Designing a nanobody against a DUF4911 domain-containing protein

The target is a DUF4911 domain-containing protein from the Cyanobacteriota/Melainabacteria group: MDSFEVFLRVRKEDIVFICPYFEAFAGLVAIRTPKPEAGDFATIKLMISPDFKEDFNQLLASLKRKLNFEITEPPQA

The starting binder is a nanobody, numbered sequentially rather than by an antibody scheme: QLQLVESGGGLVQAGGSMRLSCAASRNDGIMLMGWHRQAPGKQRELVAKIISKHPIYADSVKGRFTISRDNTKNTVYLQMNSLKVEDTAVYYCAAFDVDEMKTYWGQGTQVTVSS

Modelled complex:
């Protein structure tokens, strides 16, 4: 079954909250953190089962009420 | 604030079946419910969880246990079939509140499987 990808630009200090949040939903959401970047921000890759799309939007909305981050476009080749 | 109340545990012979229930005091914000178990001298381990309508099982219980959720009763169920002595443990209900970013636990219910 195909997955779709969502990328978040987050403050590094918030990774400690964001990773466990999505890891609770392992099996339907997978999380990848890239190599550390310079500066205060990081890009987190989420891979989501298509059947979880509507629920994932709710999950993301709930997280946005607590933390500041941006949903970004996929990186280009 | 979330209260979780487990019921349905007890003594059963190996090969038998048992159904656990866990009633939650609310449904608001609860996107994930599940069951963990802890046998004497062992770490607590995931048995099954249900995220929305998607069940996920530990390998040791696949094909024998079924998790389901009734949102009208705010209750999650664990149907346990083909029980083995190694399934003996205290079973804990868990629920994750996405708005609070917090896991809630029940008090646990003993399941004892005799040979």
């Amino acid at each position: 079954m195909d997955s779709f990808e969502v990328f978040l630009r987050v403050r590094k200090e918030d990774i400690v909250f964001i990773c466990p949040y999505f890891e609770a939903f392992a099996g339907l959401v997978a999380i990848r953190t890239p190599k550390p970047e310079a500066g205060d921000f990081a890009t987190i890759k989420l891979m989501i089962s298509p059947d979880f799309k509507e629920d994932f939007n709710q999950l993301l909305a709930s997280l946005k009420r607590k933390l500041n981050f941006e949903i970004t476009e996929p990186p280009q080749a | 604030q979330l209260q979780l109340v487990e019921s349905g545990g007890g003594l059963v012979q190996a090969g038998g079946s048992m159904r656990l229930s866990c009633a939650a005091s609310r449904n608001d914000g609860i996107m994930l419910m599940g069951w963990h178990r802890q046998a004497p001298g062992k770490q607590r381990e995931l048995v099954a969880k249900i995220i929305s309508k998607h069940p996920i099982y530990a390998d040791s219980v696949k094909g024998r246990f079924t998790i389901s959720r009734d949102n009208t009763k705010n209750t999650v169920y664990l149907q346990m079939n083909s029980l083995k002595v190694e399934d003996t443990a205290v079973y804990y209900c868990a629920a994750f509140d996405v708005d609070e970013m917090k896991t809630y636990w029940g008090q646990g219910t003993q399941v004892t499987v005799s040979s």

The site is mostly helical. The target offers a hydrophobic surface that includes Phe17, Tyr21, Ala24, Phe25, Phe52, Leu59 and Leu63, a loop from Ala26 to Leu28, and polar residues such as Asp51, Asp55, Gln58, Ser62 and Lys66. None of these nanobodies has been made or assayed, so every structure and binding effect is a prediction. Each variant is compared with the baseline, the best design so far.

1. What does F96M do, given that the binder's Phe96 in CDR3 lies against target Tyr21, Ala24 and Phe25? Predicted affinity is about the same, and the baseline keeps Phe96. Methionine still reaches both aromatic rings but misses Ala24, while binder Met31 picks up target Phe52. A flexible hydrophobic chain can apparently stand in for the ring.

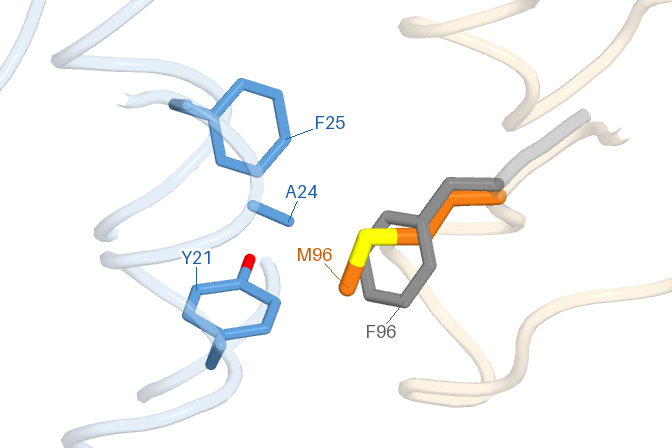
F96M, with the old side chain in gray, the new one in orange, and target Tyr21, Ala24 and Phe25 in blue. In every panel, a dashed line is a polar contact in that particular model; the description keeps to bonds found in a majority of the models.

2. In CDR2, Ile51 touches target Phe25, Leu28 and Phe52, while Pro55 has no steady partner, so what follows from I51V/P55L? The result is a predicted gain, and both substitutions enter the baseline. Val51 keeps all three partners and Leu55 makes no lasting contact. Binder Leu32 loses target Ala24, and binder Ser52 loses its hydrogen bond to target Asp55. These contacts do not explain the gain, and neither substitution can be credited alone.

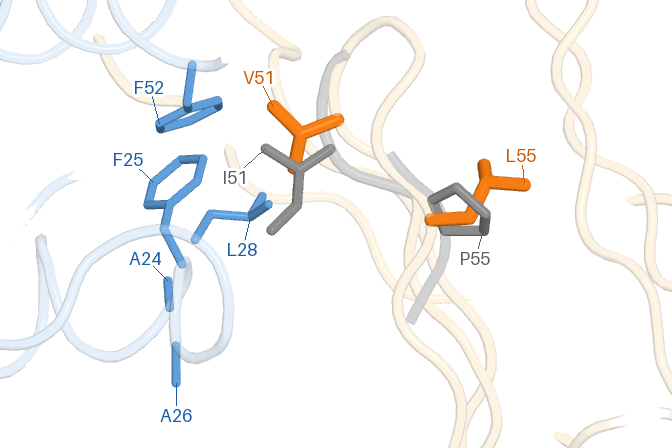
I51V/P55L, shown with target Ala24, Phe25, Ala26, Leu28 and Phe52.

3. How does D99W fare, when the baseline's Asp99 in CDR3 forms a salt bridge with target Arg65 and a backbone hydrogen bond to target Lys66? Predicted affinity is lower, so Asp99 stays. Tryptophan rests against Arg65 but makes neither polar interaction. This positively charged part of the target probably suits an acid better than a large neutral ring.

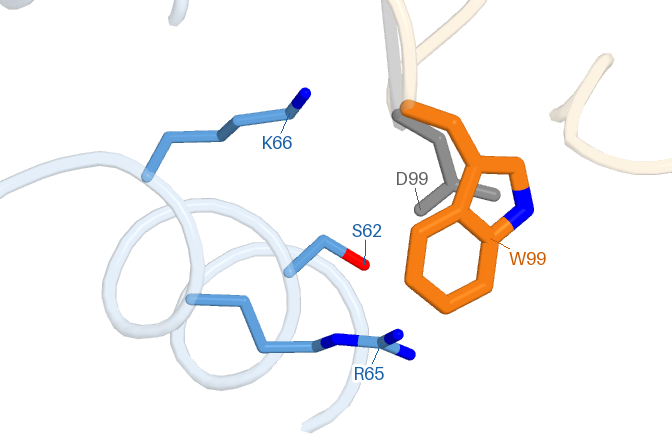
D99W, shown with target Ser62, Arg65 and Lys66.

4. Ile56 in CDR2 sits against Gly27 and Leu28 of the target's loop. What happens when I56L moves the branch in its side chain? The prediction is essentially unchanged, and Ile56 is retained. Leucine touches the same two residues, which suggests that either hydrophobic shape serves here.

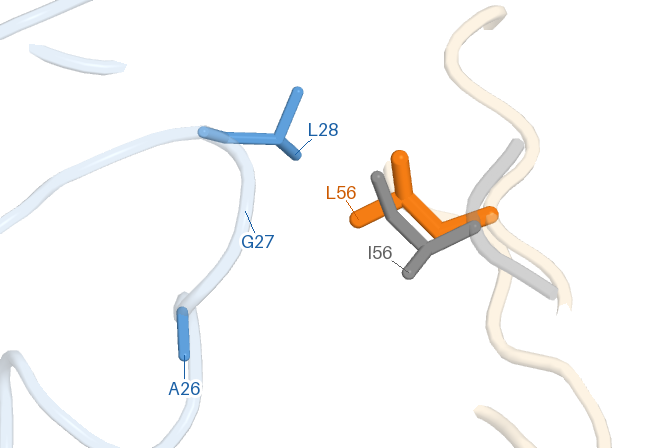
I56L, shown with target Ala26, Gly27 and Leu28.

5. Lys49 in CDR2 hydrogen-bonds to the target backbone at Ala24 and Ala26, and Val98 in CDR3 meets target Tyr21, Phe25, Leu59 and Ser62. What comes of K49L/V98P? It brings a large predicted loss, and the baseline stands. The nanobody can no longer be placed reliably, so there are no new contacts to read. Leucine lacks lysine's hydrogen-bonding amine, and proline constrains the backbone, so either could be responsible.

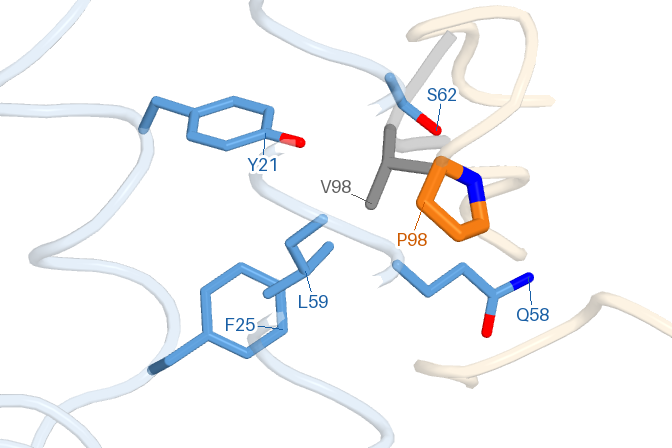
The V98P substitution, shown with target Tyr21, Phe25, Gln58, Leu59 and Ser62.

6. Met31 in CDR1 spans target Phe25, Asp55, Gln58 and Leu59, while binder Phe96 covers target Tyr21, Ala24 and Phe25. What if M31W/F96L enlarges one and shrinks the other? Predicted affinity is much lower, and neither is kept. Trp31 loses Phe25, and Leu96 touches only that residue. Binder Val98 leaves both target rings, and binder His54 loses a hydrogen bond to the backbone of target Asp51. A few contacts appear elsewhere, including two hydrogen bonds, but they seem not to make up for the poorer coverage of the aromatic surface.

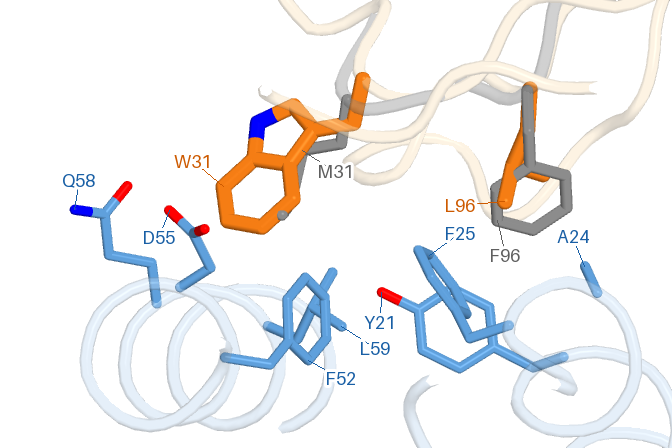
M31W/F96L, shown with target Tyr21, Ala24, Phe25, Phe52, Asp55, Gln58 and Leu59.

7. What is the effect of L32K, at a CDR1 position where leucine leans on target Phe25? The predicted loss is large, so Leu32 remains. Lysine touches target Ala24 and hydrogen-bonds to its backbone, and binder Ser52 regains its bond to target Asp55, but position 32 no longer meets Phe25. A charged side chain is probably a poor exchange for hydrophobic contact with that ring.

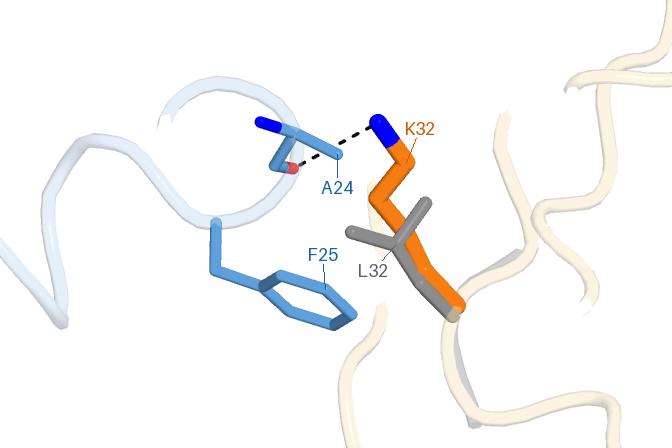
L32K, shown with target Ala24 and Phe25.

8. How about M31Y/F96I, which replaces the methionine lying across target Phe25, Asp55, Gln58 and Leu59 and the phenylalanine facing target Tyr21, Ala24 and Phe25? Predicted affinity falls far below the baseline, and the pair is dropped. No trustworthy bound arrangement emerges. A rigid ring at 31 together with a shorter, branched residue at 96 may fit badly around Phe25, though their separate effects are unknown.

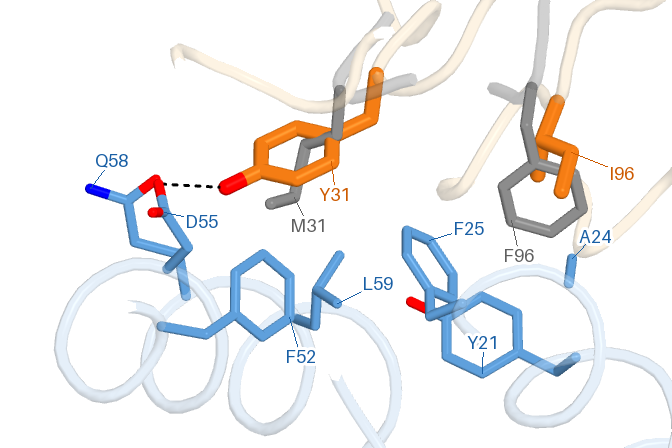
M31Y/F96I, shown with target Tyr21, Ala24, Phe25, Phe52, Asp55, Gln58 and Leu59.

9. In CDR3, Met101 nestles among target Phe17, Tyr21, Leu63 and Lys66, whereas Thr103 has no consistent contact. Where does M101R/T103W lead? It leads to a large predicted loss, leaving the baseline as it is. Arg101 keeps only Phe17 and Tyr21, Trp103 reaches target Ala24, and binder Val98 loses target Ser62. A positive charge in a hydrophobic patch beside Lys66 is a plausible cause, but this variant alone cannot separate the two substitutions.

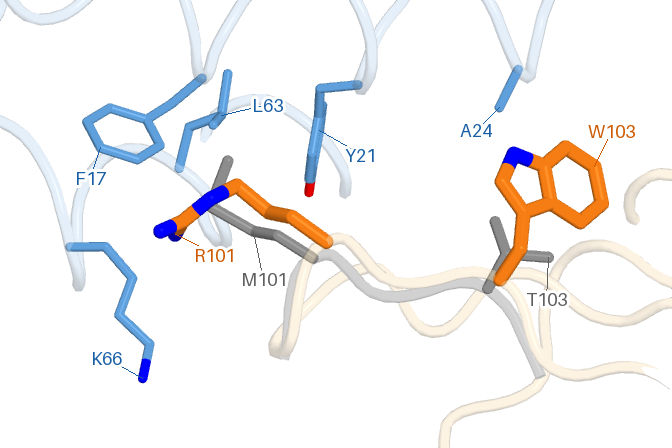
M101R/T103W, shown with target Phe17, Tyr21, Ala24, Leu63 and Lys66.

10. What happens when L32I swaps the CDR1 leucine touching target Phe25 for its isomer? Predicted affinity is much lower, and leucine stays. Ile32 contacts both Ala24 and Phe25 on the target, but its neighbor Met31 trades target Gln58 and Leu59 for Phe52, and binder Val98 loses target Ser62. Branching close to the backbone may shift how CDR1 sits. Taken with L32K, this suggests that position 32 needs leucine's shape as well as its hydrophobicity.

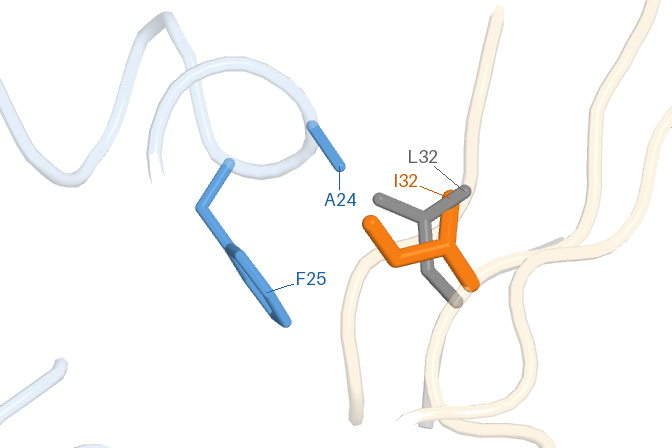
L32I, shown with target Ala24 and Phe25.

11. In CDR2, Lys49 bonds to the backbone of target Ala24 and Ala26, and Val51 faces target Phe25, Leu28 and Phe52. What does K49I/V51E do? A large predicted loss rules the pair out. The binding geometry becomes too uncertain to assign contacts. Isoleucine cannot make lysine's side-chain hydrogen bonds, and glutamate would bring a charge into a hydrophobic cluster, so either or both may be to blame.

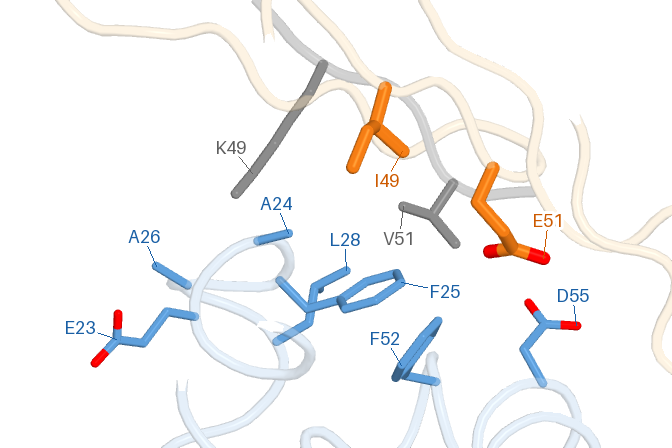
K49I/V51E, shown with target Glu23, Ala24, Phe25, Ala26, Leu28, Phe52 and Asp55.

12. Glu100 in CDR3 holds no steady contact with the target. What does reversing its charge with E100R bring? Predicted affinity stays about level, and the baseline keeps Glu100. Arginine finds no lasting partner either, so this side chain probably faces the solvent, where either charge is tolerated.

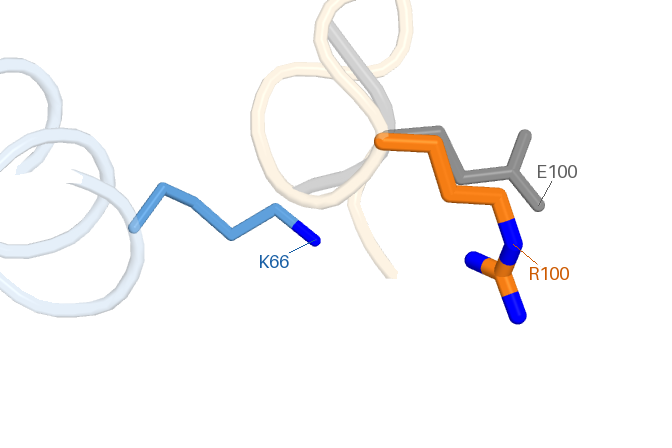
E100R, shown with target Lys66.

13. Ser52 in CDR2 only grazes target Asp55, while Met101 in CDR3 contacts target Phe17, Tyr21, Leu63 and Lys66. How does S52R/M101R compare with the baseline? Its predicted affinity is far lower, and it is set aside. Arg52 forms a salt bridge with Asp55 and a hydrogen bond to target Gln58, while binder Met31 loses Asp55 and Arg101 retains only Tyr21. Both variants containing M101R fare badly, which casts suspicion on it, although the effect of S52R alone is unknown.

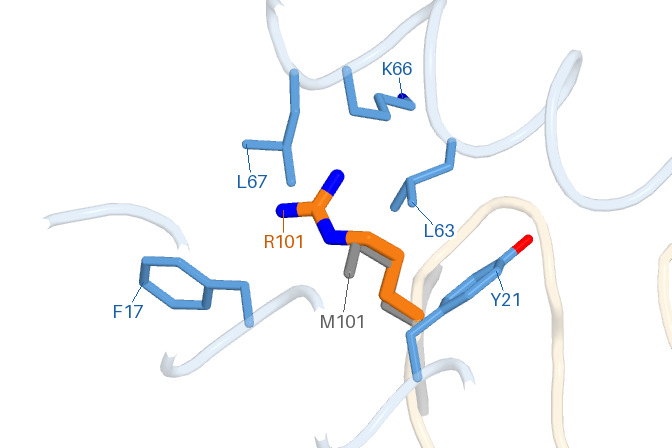
The M101R substitution, shown with target Phe17, Tyr21, Leu63, Lys66 and Leu67.

14. What does T103W do by itself, replacing a CDR3 threonine that has no regular partner on the target? Predicted affinity is higher, and Trp103 joins the baseline. The large side chain reaches target Ala24, probably extending the hydrophobic interface. Variant 9 differs from this one only by M101R, so its large predicted loss can now be traced to the arginine.

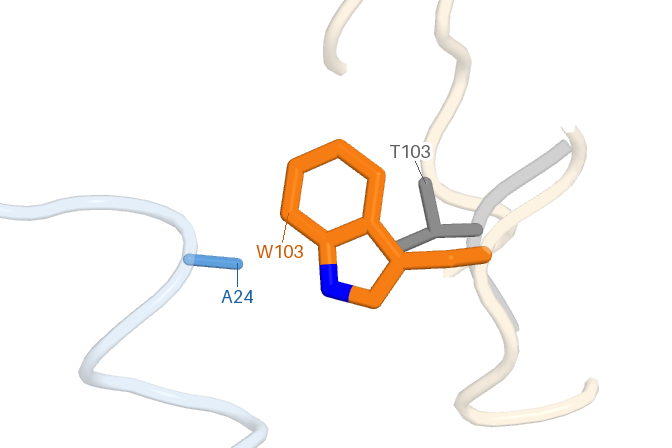
T103W, shown with target Ala24.

15. In CDR2, Val51 meets target Phe25, Leu28 and Phe52, while His54 touches target Leu28, Asp51 and Phe52 and hydrogen-bonds to the Asp51 backbone. What follows from V51Y/H54T? The outcome is a large predicted loss, and neither substitution is carried forward. The complex has no dependable predicted arrangement. Tyrosine may be too bulky for a space that accepts valine or isoleucine, and threonine may be too short to replace histidine.

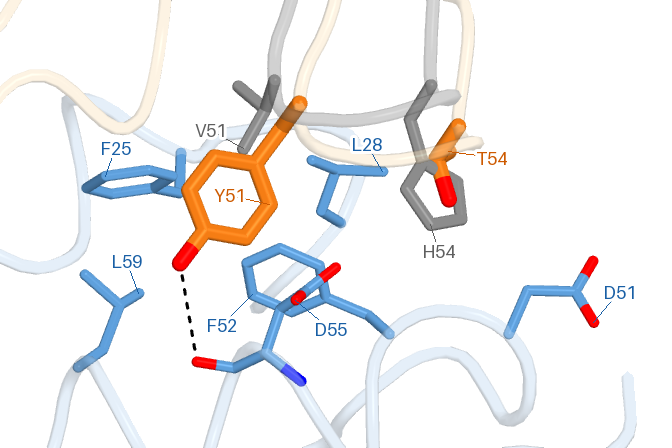
V51Y/H54T, shown with target Phe25, Leu28, Asp51, Phe52, Asp55 and Leu59.

16. How does M31I fare in CDR1, where methionine stretches across target Phe25, Asp55, Gln58 and Leu59? Predicted affinity is lower, so Met31 is kept. Isoleucine holds only Phe25 and Leu59. Binder Val98 and Asp99 both lose target Ser62, although binder Ser52 again bonds to Asp55. Methionine's long, flexible chain seems to suit this surface, a reading that also fits the paired variants with rigid rings here.

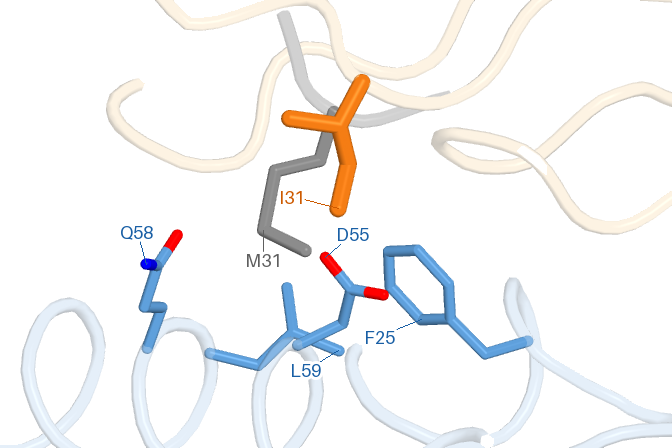
M31I, shown with target Phe25, Asp55, Gln58 and Leu59.

The best design overall carries I51V/P55L/T103W, with a large predicted gain over the start: QLQLVESGGGLVQAGGSMRLSCAASRNDGIMLMGWHRQAPGKQRELVAKIVSKHLIYADSVKGRFTISRDNTKNTVYLQMNSLKVEDTAVYYCAAFDVDEMKWYWGQGTQVTVSS

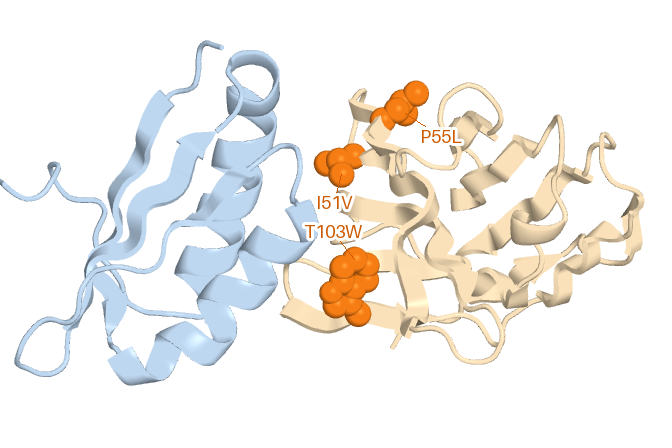
The whole final complex, with the target in pale blue, the binder in pale orange and the side chains that differ from the start as orange spheres.

So what does this target want from a binder? The predictions favor closely fitted hydrophobic side chains around its Tyr21 and Phe25. On the binder, that means a flexible methionine at 31, leucine at 32, a compact aliphatic residue at 51, and phenylalanine or methionine at 96. They also favor Met101 against target Phe17 and Leu63, and Trp103 beside target Ala24. Binder position 56 accepts isoleucine or leucine, and position 100 accepts either charge.

Among polar binder residues, the predictions favor Asp99 over tryptophan near target Ser62 and Arg65. They also support keeping Lys49 and His54, which hydrogen-bond to the target backbone, along with the hydrophobic Val98, although the evidence for these three comes only from paired substitutions.

The predictions disfavor a positive charge at binder position 32 or 101, isoleucine at 31 or 32 and, less certainly, bulky rings at 31 or 51 and an acid at 51. An extra hydrogen bond is a poor guide by itself, since the one between binder Ser52 and target Asp55 returns in several variants with lower predicted affinity. The favored designs preserve the existing hydrophobic fit and add contact beside it.